# Nanobody design against a phage tail assembly protein

The target is a phage tail assembly protein, or possibly one domain of it.

Target sequence: MIVTLTKEITVGGEKVKELTIRAPEYDEIAKFGMPFSYSDHGSAKIDMSCTLAYLPVLADIPPSSAKQLLPKDLVTISMQIVGFFTASEVSVS

Starting nanobody, numbered sequentially like the target: QVQLQESGGGLVQAGGSLRLSCAASGGTFSDYAMGWFRQAPGKEREFVAASTSDGRGTYYADSVRGRFTISRDNAKNTVYLEMNSLKPEDTAVYYCAAAILRRDYSGKEYVDMFWGQGTQVTVSS

Co-folded model of the target and the binder:
């Protein structure tokens, strides 16, 4: 999935305005966990620290580059990350 | 709490076009990222498209890129999904989504995300 940012960021000394974000693999889900929980009002709450944990791996960028993203871009990226997990039911064991 | 109402769903032949609308109320629309998800029968809900709060960033699932266009009109508190070159595989309930960055009482940041009730899109072959 290709993401166009509202503001460029620096990755490896270069300015980047597009990210390629992939779906997480099984081992990554085991490591980072579910990115969201449901509120009492039925909304999904995505911990920003969880988005920032997933994003460097899914976008293949350093964590320091991920922290350069504007809040508005992080919000839409969080929506996408939730989209990899939005089933009516999450697998539990 | 923001409330979302989708409209514009219906039956369309393959290759056809459809425009979905989502009206938002109960909040400051220009603070929200807006998007679309869909859920086909027997399948999981999937991300379709999103727009940043100012409309300058747009995001698409690979399956709809080049066929669907998200746009927003902040003066009308409305987000749109223009769907072109529709395929039977696009048959689903389409859900409007809104997301906003919030802080809890301890200063921890989180994204608060809401869905609407959905509108049915059926693409006949």
């Amino acid at each position: 999935m290709i993401v166009t940012l509202t503001k460029e960021i620096t990755v490896g000394g270069e300015k980047v305005k597009e990210l390629t974000i992939r779906a997480p693999e099984y081992d990554e889900i085991a490591k980072f966990g579910m990115p969201f929980s449901y509120s009492d009002h039925g909304s999904a709450k995505i911990d920003m620290s969880c988005t920032l944990a997933y994003l460097p791996v899914l976008a293949d960028i350093p964590p320091s580059s991920a922290k350069q993203l504007l809040p508005k871009d992080l919000v839409t990226i969080s929506m996408q990350i939730v989209g990899f997990f939005t089933a009516s039911e999450v697998s539990v064991s | 709490q923001v409330q979302l109402q989708e409209s514009g769903g219906g039956l369309v032949q393959a290759g056809g076009s459809l425009r979905l609308s989502c009206a938002a109320s109960g909040g400051t629309f220009s603070d929200y990222a807006m998007g679309w998800f869909r859920q086909a029968p027997g399948k999981e809900r999937e991300f379709v498209a999103a727009s940043t709060s100012d409309g300058r960033g747009t995001y698409y699932a690979d399956s709809v890129r080049g066929r669907f266009t998200i746009s927003r009109d902040n003066a009308k508190n409305t987000v749109y999904l223009e769907m072109n070159s529709l395929k039977p595989e696009d048959t689903a309930v389409y859900y409007c989504a809104a997301a906003i960055l919030r802080r809890d009482y301890s200063g921890k940041e989180y994204v608060d995300m809401f869905w609407g009730q959905g509108t049915q899109v059926t693409v006949s072959s």

All structures here came from modelling, and their effects on binding were calculated rather than measured.

Trial 1. The replacements T52N and M113L were made together. In the nanobody's CDR2, Thr52 lay against target Thr6 and Thr76; in CDR3, Met113 touched target Ala44, Met79 and Val82. The pair was predicted to be neutral. Asn52 hydrogen-bonded to target Thr6 and Asp73, while Leu113 kept the hydrophobic contacts and added Ile46. Binder Ala50 lost contact with target Thr76, so gains and losses may have balanced. The starting design remained the running best.

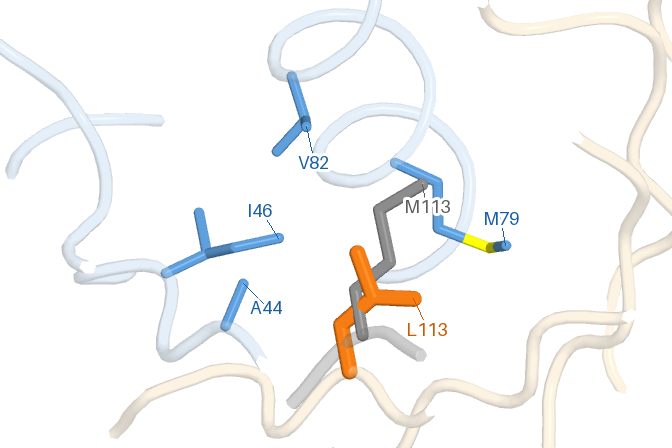
M113L beside target Ala44, Ile46, Met79 and Val82, with the old side chain gray, the new one orange and target residues blue. In every panel, a dashed line is a polar contact in that particular model; the text follows the consensus of the predictions, so the two can differ.

Trial 2. T52P and Y59F altered CDR2, where Thr52 met target Thr6 and Thr76, and Tyr59 touched target Val3 and Thr76 while hydrogen-bonding to Asp73 and Thr76. Computed binding hardly moved, and neither was kept. Pro52 preserved the threonine's contacts; Phe59 lost the hydrogen bonds but reached target Thr4. The tyrosine hydroxyl thus seemed dispensable.

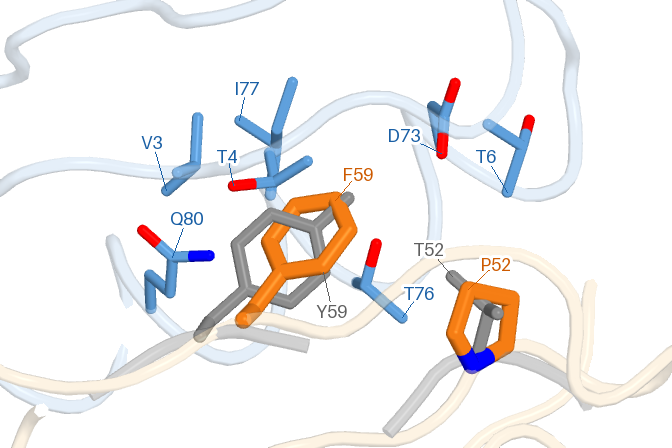
Y59F and T52P with target Val3, Thr4, Thr6, Asp73 and Thr76.

Trial 3. E109W replaced a CDR3 glutamate whose backbone hydrogen-bonded to that of target Met48. The calculation showed no clear preference, and Glu109 stayed. Tryptophan retained the bond and also rested against Met48. This position probably contributed mainly through its backbone.

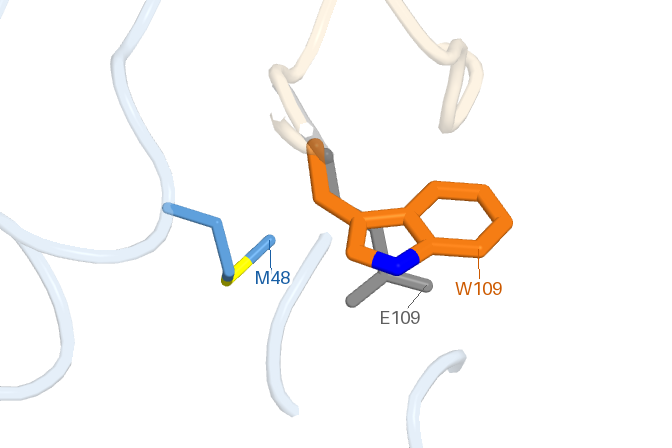
E109W next to target Met48.

Trial 4. D112E was combined with M113L in CDR3. Asp112 had hydrogen-bonded to target Ser43, and Met113 had touched target Ala44, Met79 and Val82. The design was predicted to bind about as well as the running best and was set aside. The longer Glu112 kept the bond and lay against target Ser43 and Lys45, whereas Leu113 traded side-chain contact with Ala44 and Val82 for Ile46. Both replacements conserved the original chemistry, which may explain the lack of effect.

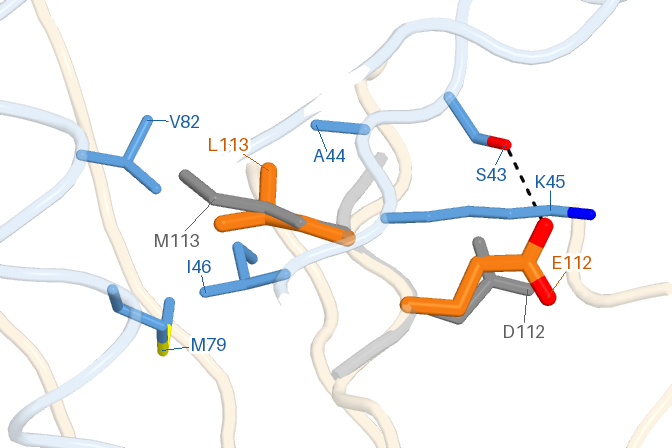
M113L and D112E among target Ser43, Ala44, Lys45, Ile46, Met79 and Val82.

Trial 5. L101W was paired with D112E. In CDR3, Leu101 only grazed target Met48, Pro71 and Val75, and Asp112 bonded to target Ser43. Computed binding went up, and this design became the running best. Trp101 pressed against all three hydrophobic residues and Leu74 as well, while Glu112 behaved as in trial 4. The large indole ring plausibly covered a nonpolar patch that leucine had left underfilled, although neither replacement was tested alone.

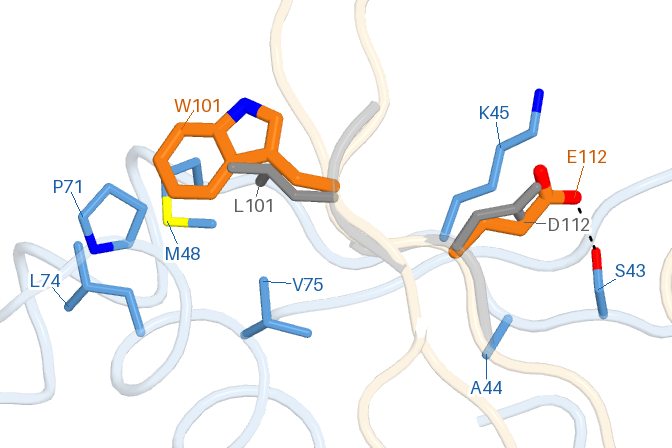
D112E and L101W with target Ser43, Lys45, Met48, Pro71, Leu74 and Val75.

Trial 6. A97Y changed an alanine at the base of CDR3 that lay just within reach of target Met79. It was strongly disfavored by the calculation and was dropped. Tyr97 made fuller contact with Met79, and binder Glu112 lost target Lys45. The ring may have crowded a space suited to a small side chain.

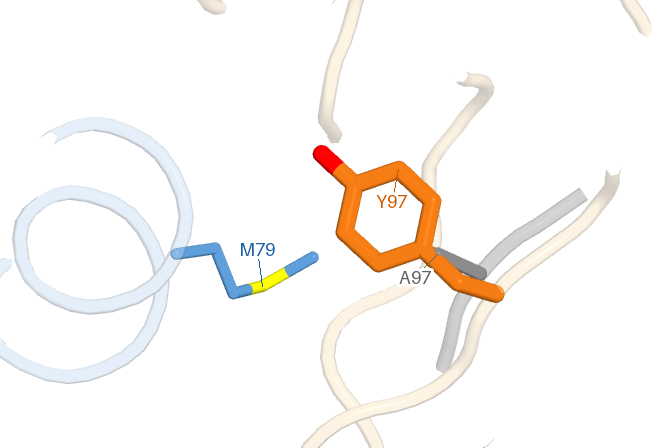
A97Y beside target Met79.

Trial 7. A99G and Y105E both fell in CDR3. Ala99 rested on target Met79, while Tyr105 had no persistent contact with the target. The pair was predicted to be beneficial, and both entered the running best. Gly99 only brushed target Val75 and Met79, and Glu105 remained without a steady partner. The contacts do not explain the gain; relief of crowding or a change in loop shape or charge is possible.

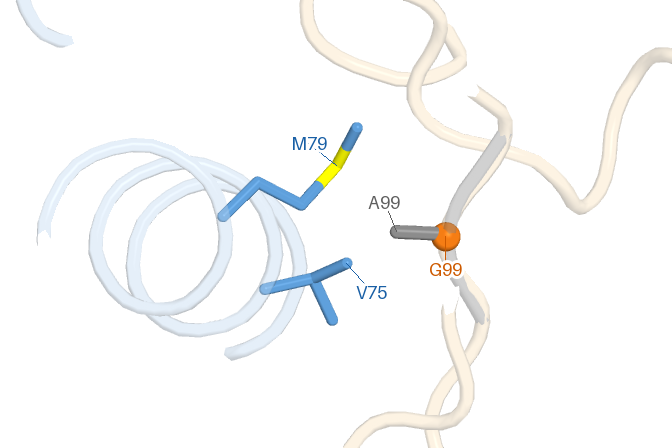
A99G near target Val75 and Met79.

Trial 8. A33N in CDR1 was joined by G57R in CDR2. Ala33 had skimmed target Val75, Thr76 and Met79, and Gly57 had skimmed target Thr4, Leu5, Thr6 and Asp73. Computed binding fell sharply, so both were discarded. Asn33 met target Val75 and Arg57 met Thr6, but the nanobody shifted, and its Asp54 lost a salt bridge to target Lys72. One or both larger side chains probably did not fit the original arrangement.

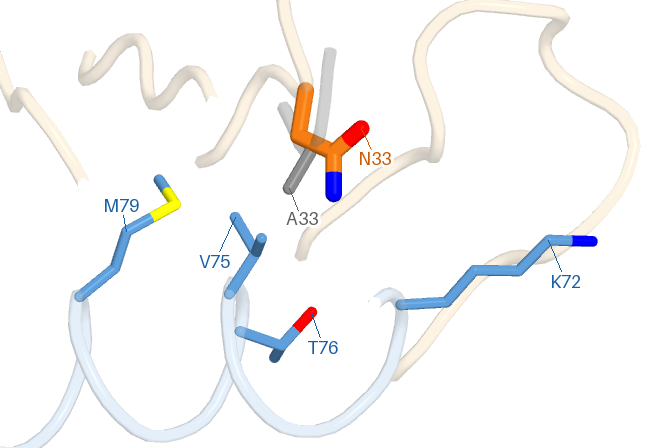
A33N with target Lys72, Val75, Thr76 and Met79.

Trial 9. A33D and G57F revisited the same two small residues, which lightly touched the target around Val75 and Thr6, respectively. This design was predicted to bind much worse and was not kept. Asp33 lay against target Val75 and Phe57 against Thr6. Binder Thr52 and Asp54 lost packing with target Lys72, and binder Arg56 sat near that like charge. Added bulk, or a carboxylate against a nonpolar surface, could have been responsible.

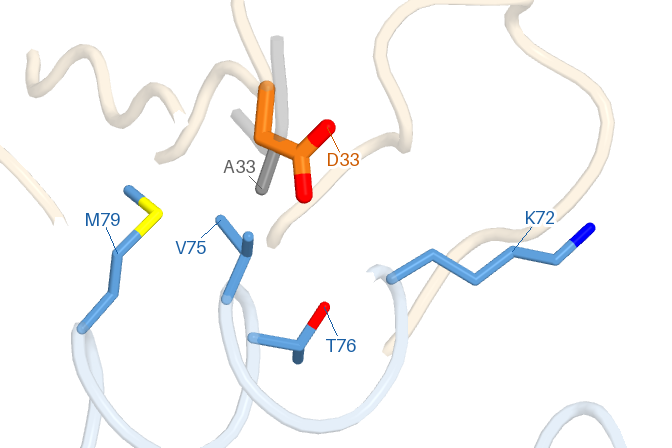
A33D with target Lys72, Val75, Thr76 and Met79.

Trial 10. Y59V replaced the CDR2 tyrosine, which now touched target Val3, Thr76 and Ile77 and hydrogen-bonded to Asp73. The calculation favored it, and it joined the running best. Val59 gave up the hydrogen bonds and settled against target Met1, Val3 and Gln80. Binder Ala33, Phe47 and Ala50 gained contacts with target Val75, Met79 and Thr76, respectively. Removing the ring, which phenylalanine had retained in trial 2, apparently let the nanobody sit closer to this helix.

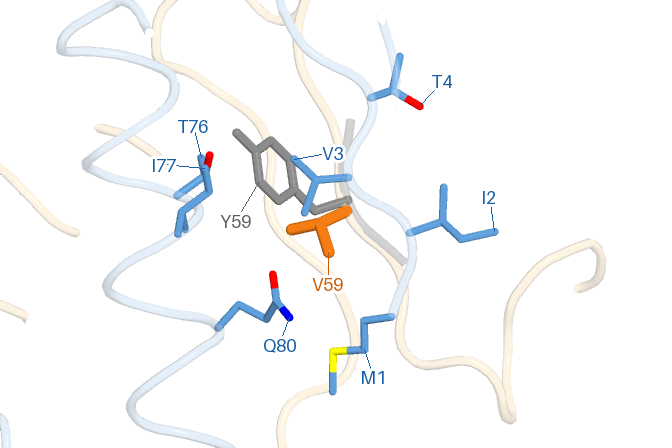
Y59V among target Met1, Val3, Thr76, Ile77 and Gln80.

Trial 11. R56G and Y110F were tried together. Arg56 in CDR2 touched target Thr6 and hydrogen-bonded to its backbone, and Tyr110 in CDR3 lay against target Lys45. Predicted binding was essentially unchanged, and the running best stood. Gly56 kept only a faint contact with target Leu5 and Thr6, while Phe110 still met Lys45. The ring, rather than its hydroxyl, seemed to supply that contact.

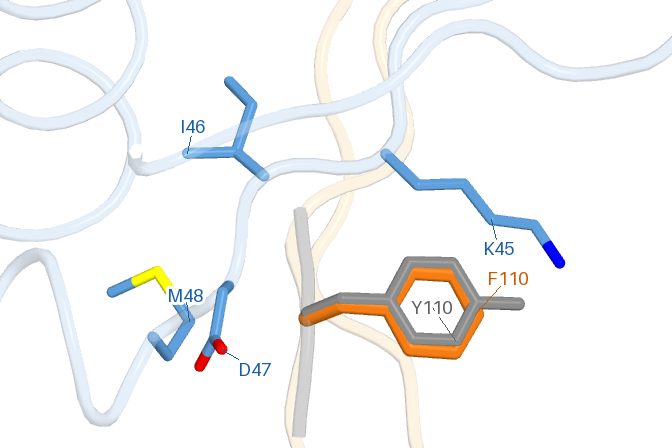
Y110F beside target Lys45, Ile46, Asp47 and Met48.

Trial 12. V111Y and F114L altered CDR3. Val111 paired its backbone with target Ile46 and touched Ile46, Met48 and Val75; Phe114 rested on target Ser43. The pair was predicted to be strongly deleterious and was abandoned. Tyr111 kept the backbone bond but lost Met48, and Leu114 scarcely reached Ser43. Binder Trp101 also lost target Met48 and Pro71, suggesting that the tyrosine intruded on the patch they shared, though F114L may have contributed.

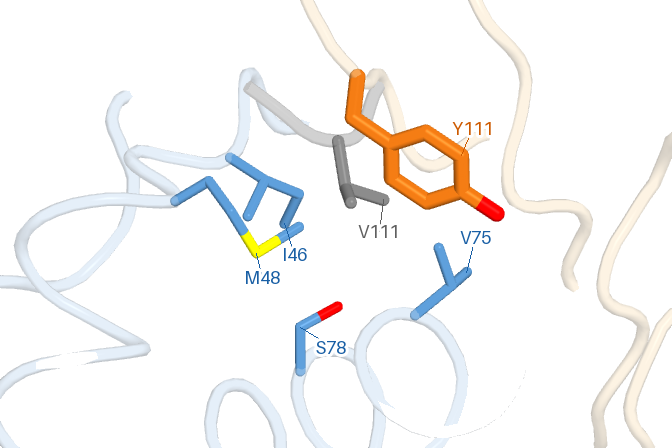
V111Y with target Ile46, Met48, Val75 and Ser78.

Trial 13. G57R returned alongside Y110G. Binder Gly57 sat lightly by target Thr4, Leu5, Thr6 and Asp73, and Tyr110 covered target Lys45. Computed binding went down steeply, and neither was retained. Arg57 touched Thr4 and bonded to the backbone of Leu5, but binder Thr52 lost target Asp73 and Thr76. Gly110 no longer reached Lys45. Displacement of CDR2, loss of the ring, or both could account for the drop.

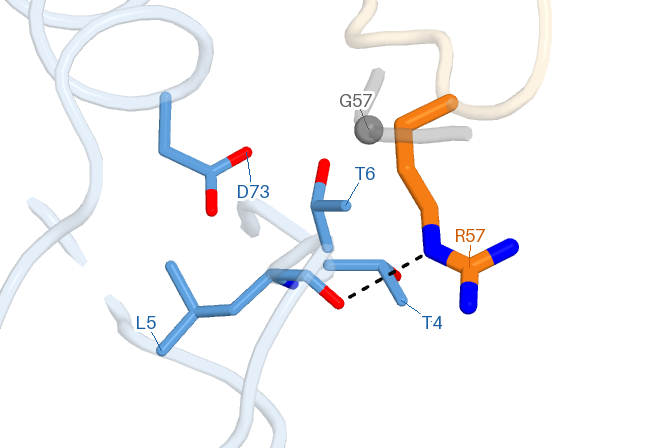
G57R next to target Thr4, Leu5, Thr6 and Asp73.

Trial 14. R56G was tested alone, removing the CDR2 side chain that lay along target Thr6, where Arg56 made a hydrogen bond. The replacement was predicted to be neutral, so arginine stayed. As in trial 11, glycine merely grazed target Leu5 and Thr6. The arginine's contacts evidently added little net benefit in the model.

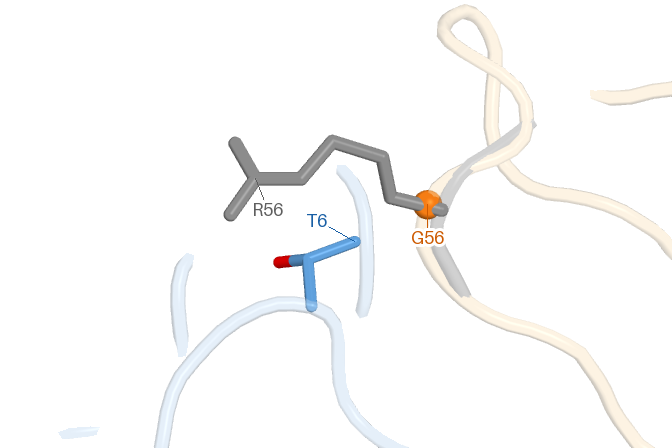
R56G near target Thr6.

Trial 15. G35L added a side chain at the end of CDR1, where glycine had made marginal contact with target Met79. The design was predicted to bind worse and was passed over. Leu35 pressed on Met79, but binder Phe47 lost that residue and Val59 lost target Met1. As in trial 6, bulk aimed at Met79 appeared to disturb neighboring contacts.

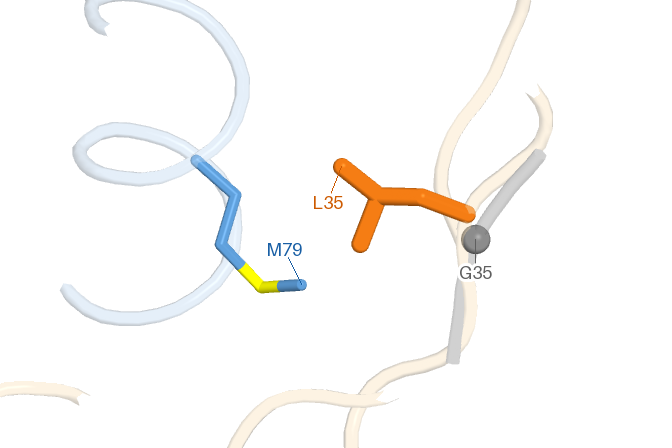
G35L beside target Met79.

Trial 16. T52Q was combined with W101I. Binder Thr52 touched target Lys72, Asp73 and Thr76, and Trp101 covered target Met48, Pro71, Leu74 and Val75. The calculation heavily disfavored the pair, leaving the running best in place. Gln52 hydrogen-bonded to all three of its neighbors, but Ile101 reached only Pro71 and Val75, and binder Glu109 lost its backbone bond to target Met48. Uncovering the hydrophobic patch was a likely cause, consistent with trial 5, although the glutamine's effect was not separated.

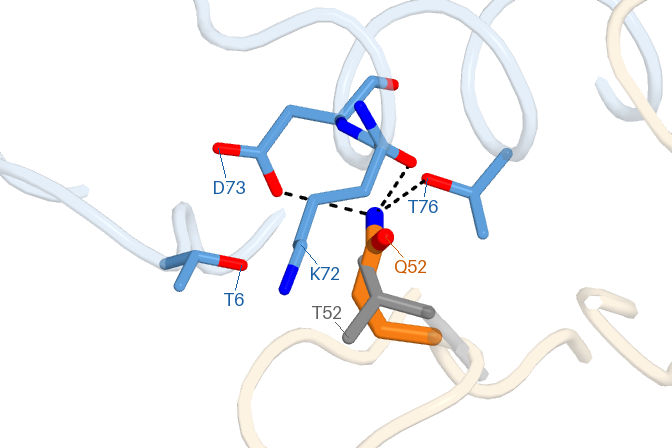
T52Q with target Thr6, Lys72, Asp73 and Thr76.

Trial 17. A50G removed a CDR2 methyl group that rested on target Thr76. Computed binding stayed level, and alanine was retained. Gly50 hardly touched Thr76, but binder Val59 took up that contact and Tyr60 formed a backbone bond with target Ile2. Small adjustments seemed to compensate for the missing methyl.

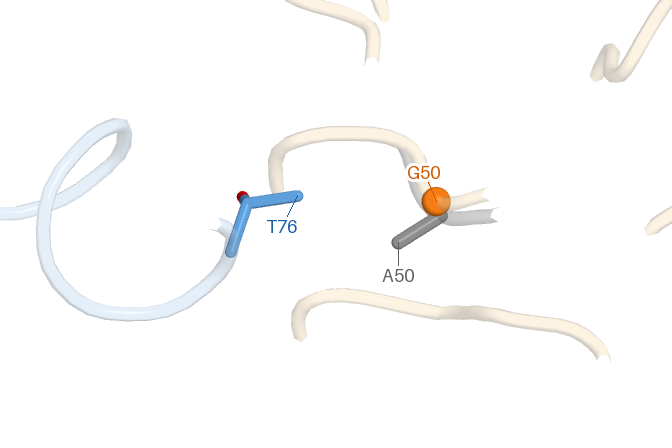
A50G next to target Thr76.

Trial 18. A50Q and R56I both lay in CDR2, where Ala50 met target Thr76 and Arg56 bonded to target Thr6. Much weaker binding was predicted, and neither was carried forward. Gln50 extended to target Met79, while Ile56 touched Thr6 without the hydrogen bond. Binder Ala33, Phe47 and Thr52 each lost a contact with the target helix. Since position 56 had tolerated glycine, crowding by glutamine is a reasonable inference, though the branched isoleucine may also have fitted poorly.

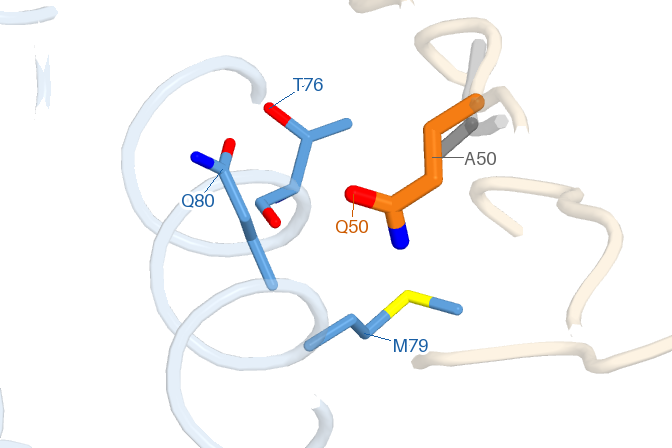
A50Q with target Thr76, Met79 and Gln80.

The best design overall was that of trial 10, carrying Y59V, A99G, L101W, Y105E and D112E. It was predicted to bind far better than the starting nanobody, with a confidently modelled interface.

Final sequence: QVQLQESGGGLVQAGGSLRLSCAASGGTFSDYAMGWFRQAPGKEREFVAASTSDGRGTVYADSVRGRFTISRDNAKNTVYLEMNSLKPEDTAVYYCAAGIWRRDESGKEYVEMFWGQGTQVTVSS

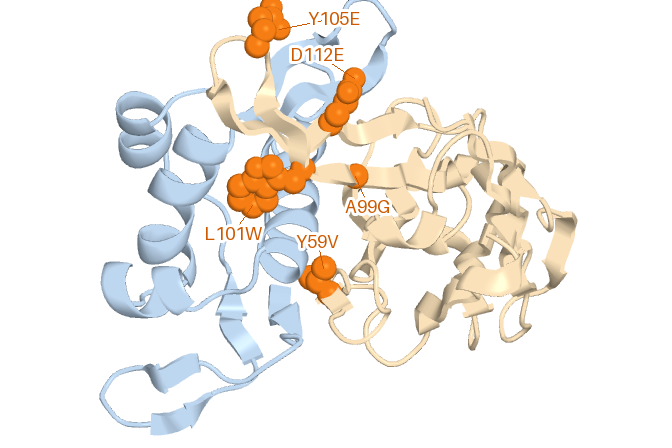
The final complex, with the target pale blue, the binder pale orange and side chains that differ from the start as orange spheres.

The predictions favor a binder whose CDR3 backbone, at residues 109, 111 and 113, pairs with target Met48, Ile46 and Ala44. Around this pairing they favor a large aromatic at binder position 101 over target Met48, Pro71, Leu74 and Val75, a compact hydrophobic residue at 111, and methionine or leucine at 113 toward target Met79. A ring at 110 against target Lys45 and an acidic residue at 112 near Ser43 suit the modelled interface. In CDR2, they favor valine over an aromatic at 59, facing target Met1, Val3 and Gln80, with binder Asp54 still reaching target Lys72.

The predictions argue against bulk at binder positions 35 and 97, which face target Met79. Small residues also look safer at 33, 50, 57 and 99, although that evidence came largely from paired replacements. Added hydrogen bonds or contacts did not by themselves raise computed binding, so the calculations favor covering the hydrophobic patch while leaving room for the target helix that carries Val75, Thr76 and Met79.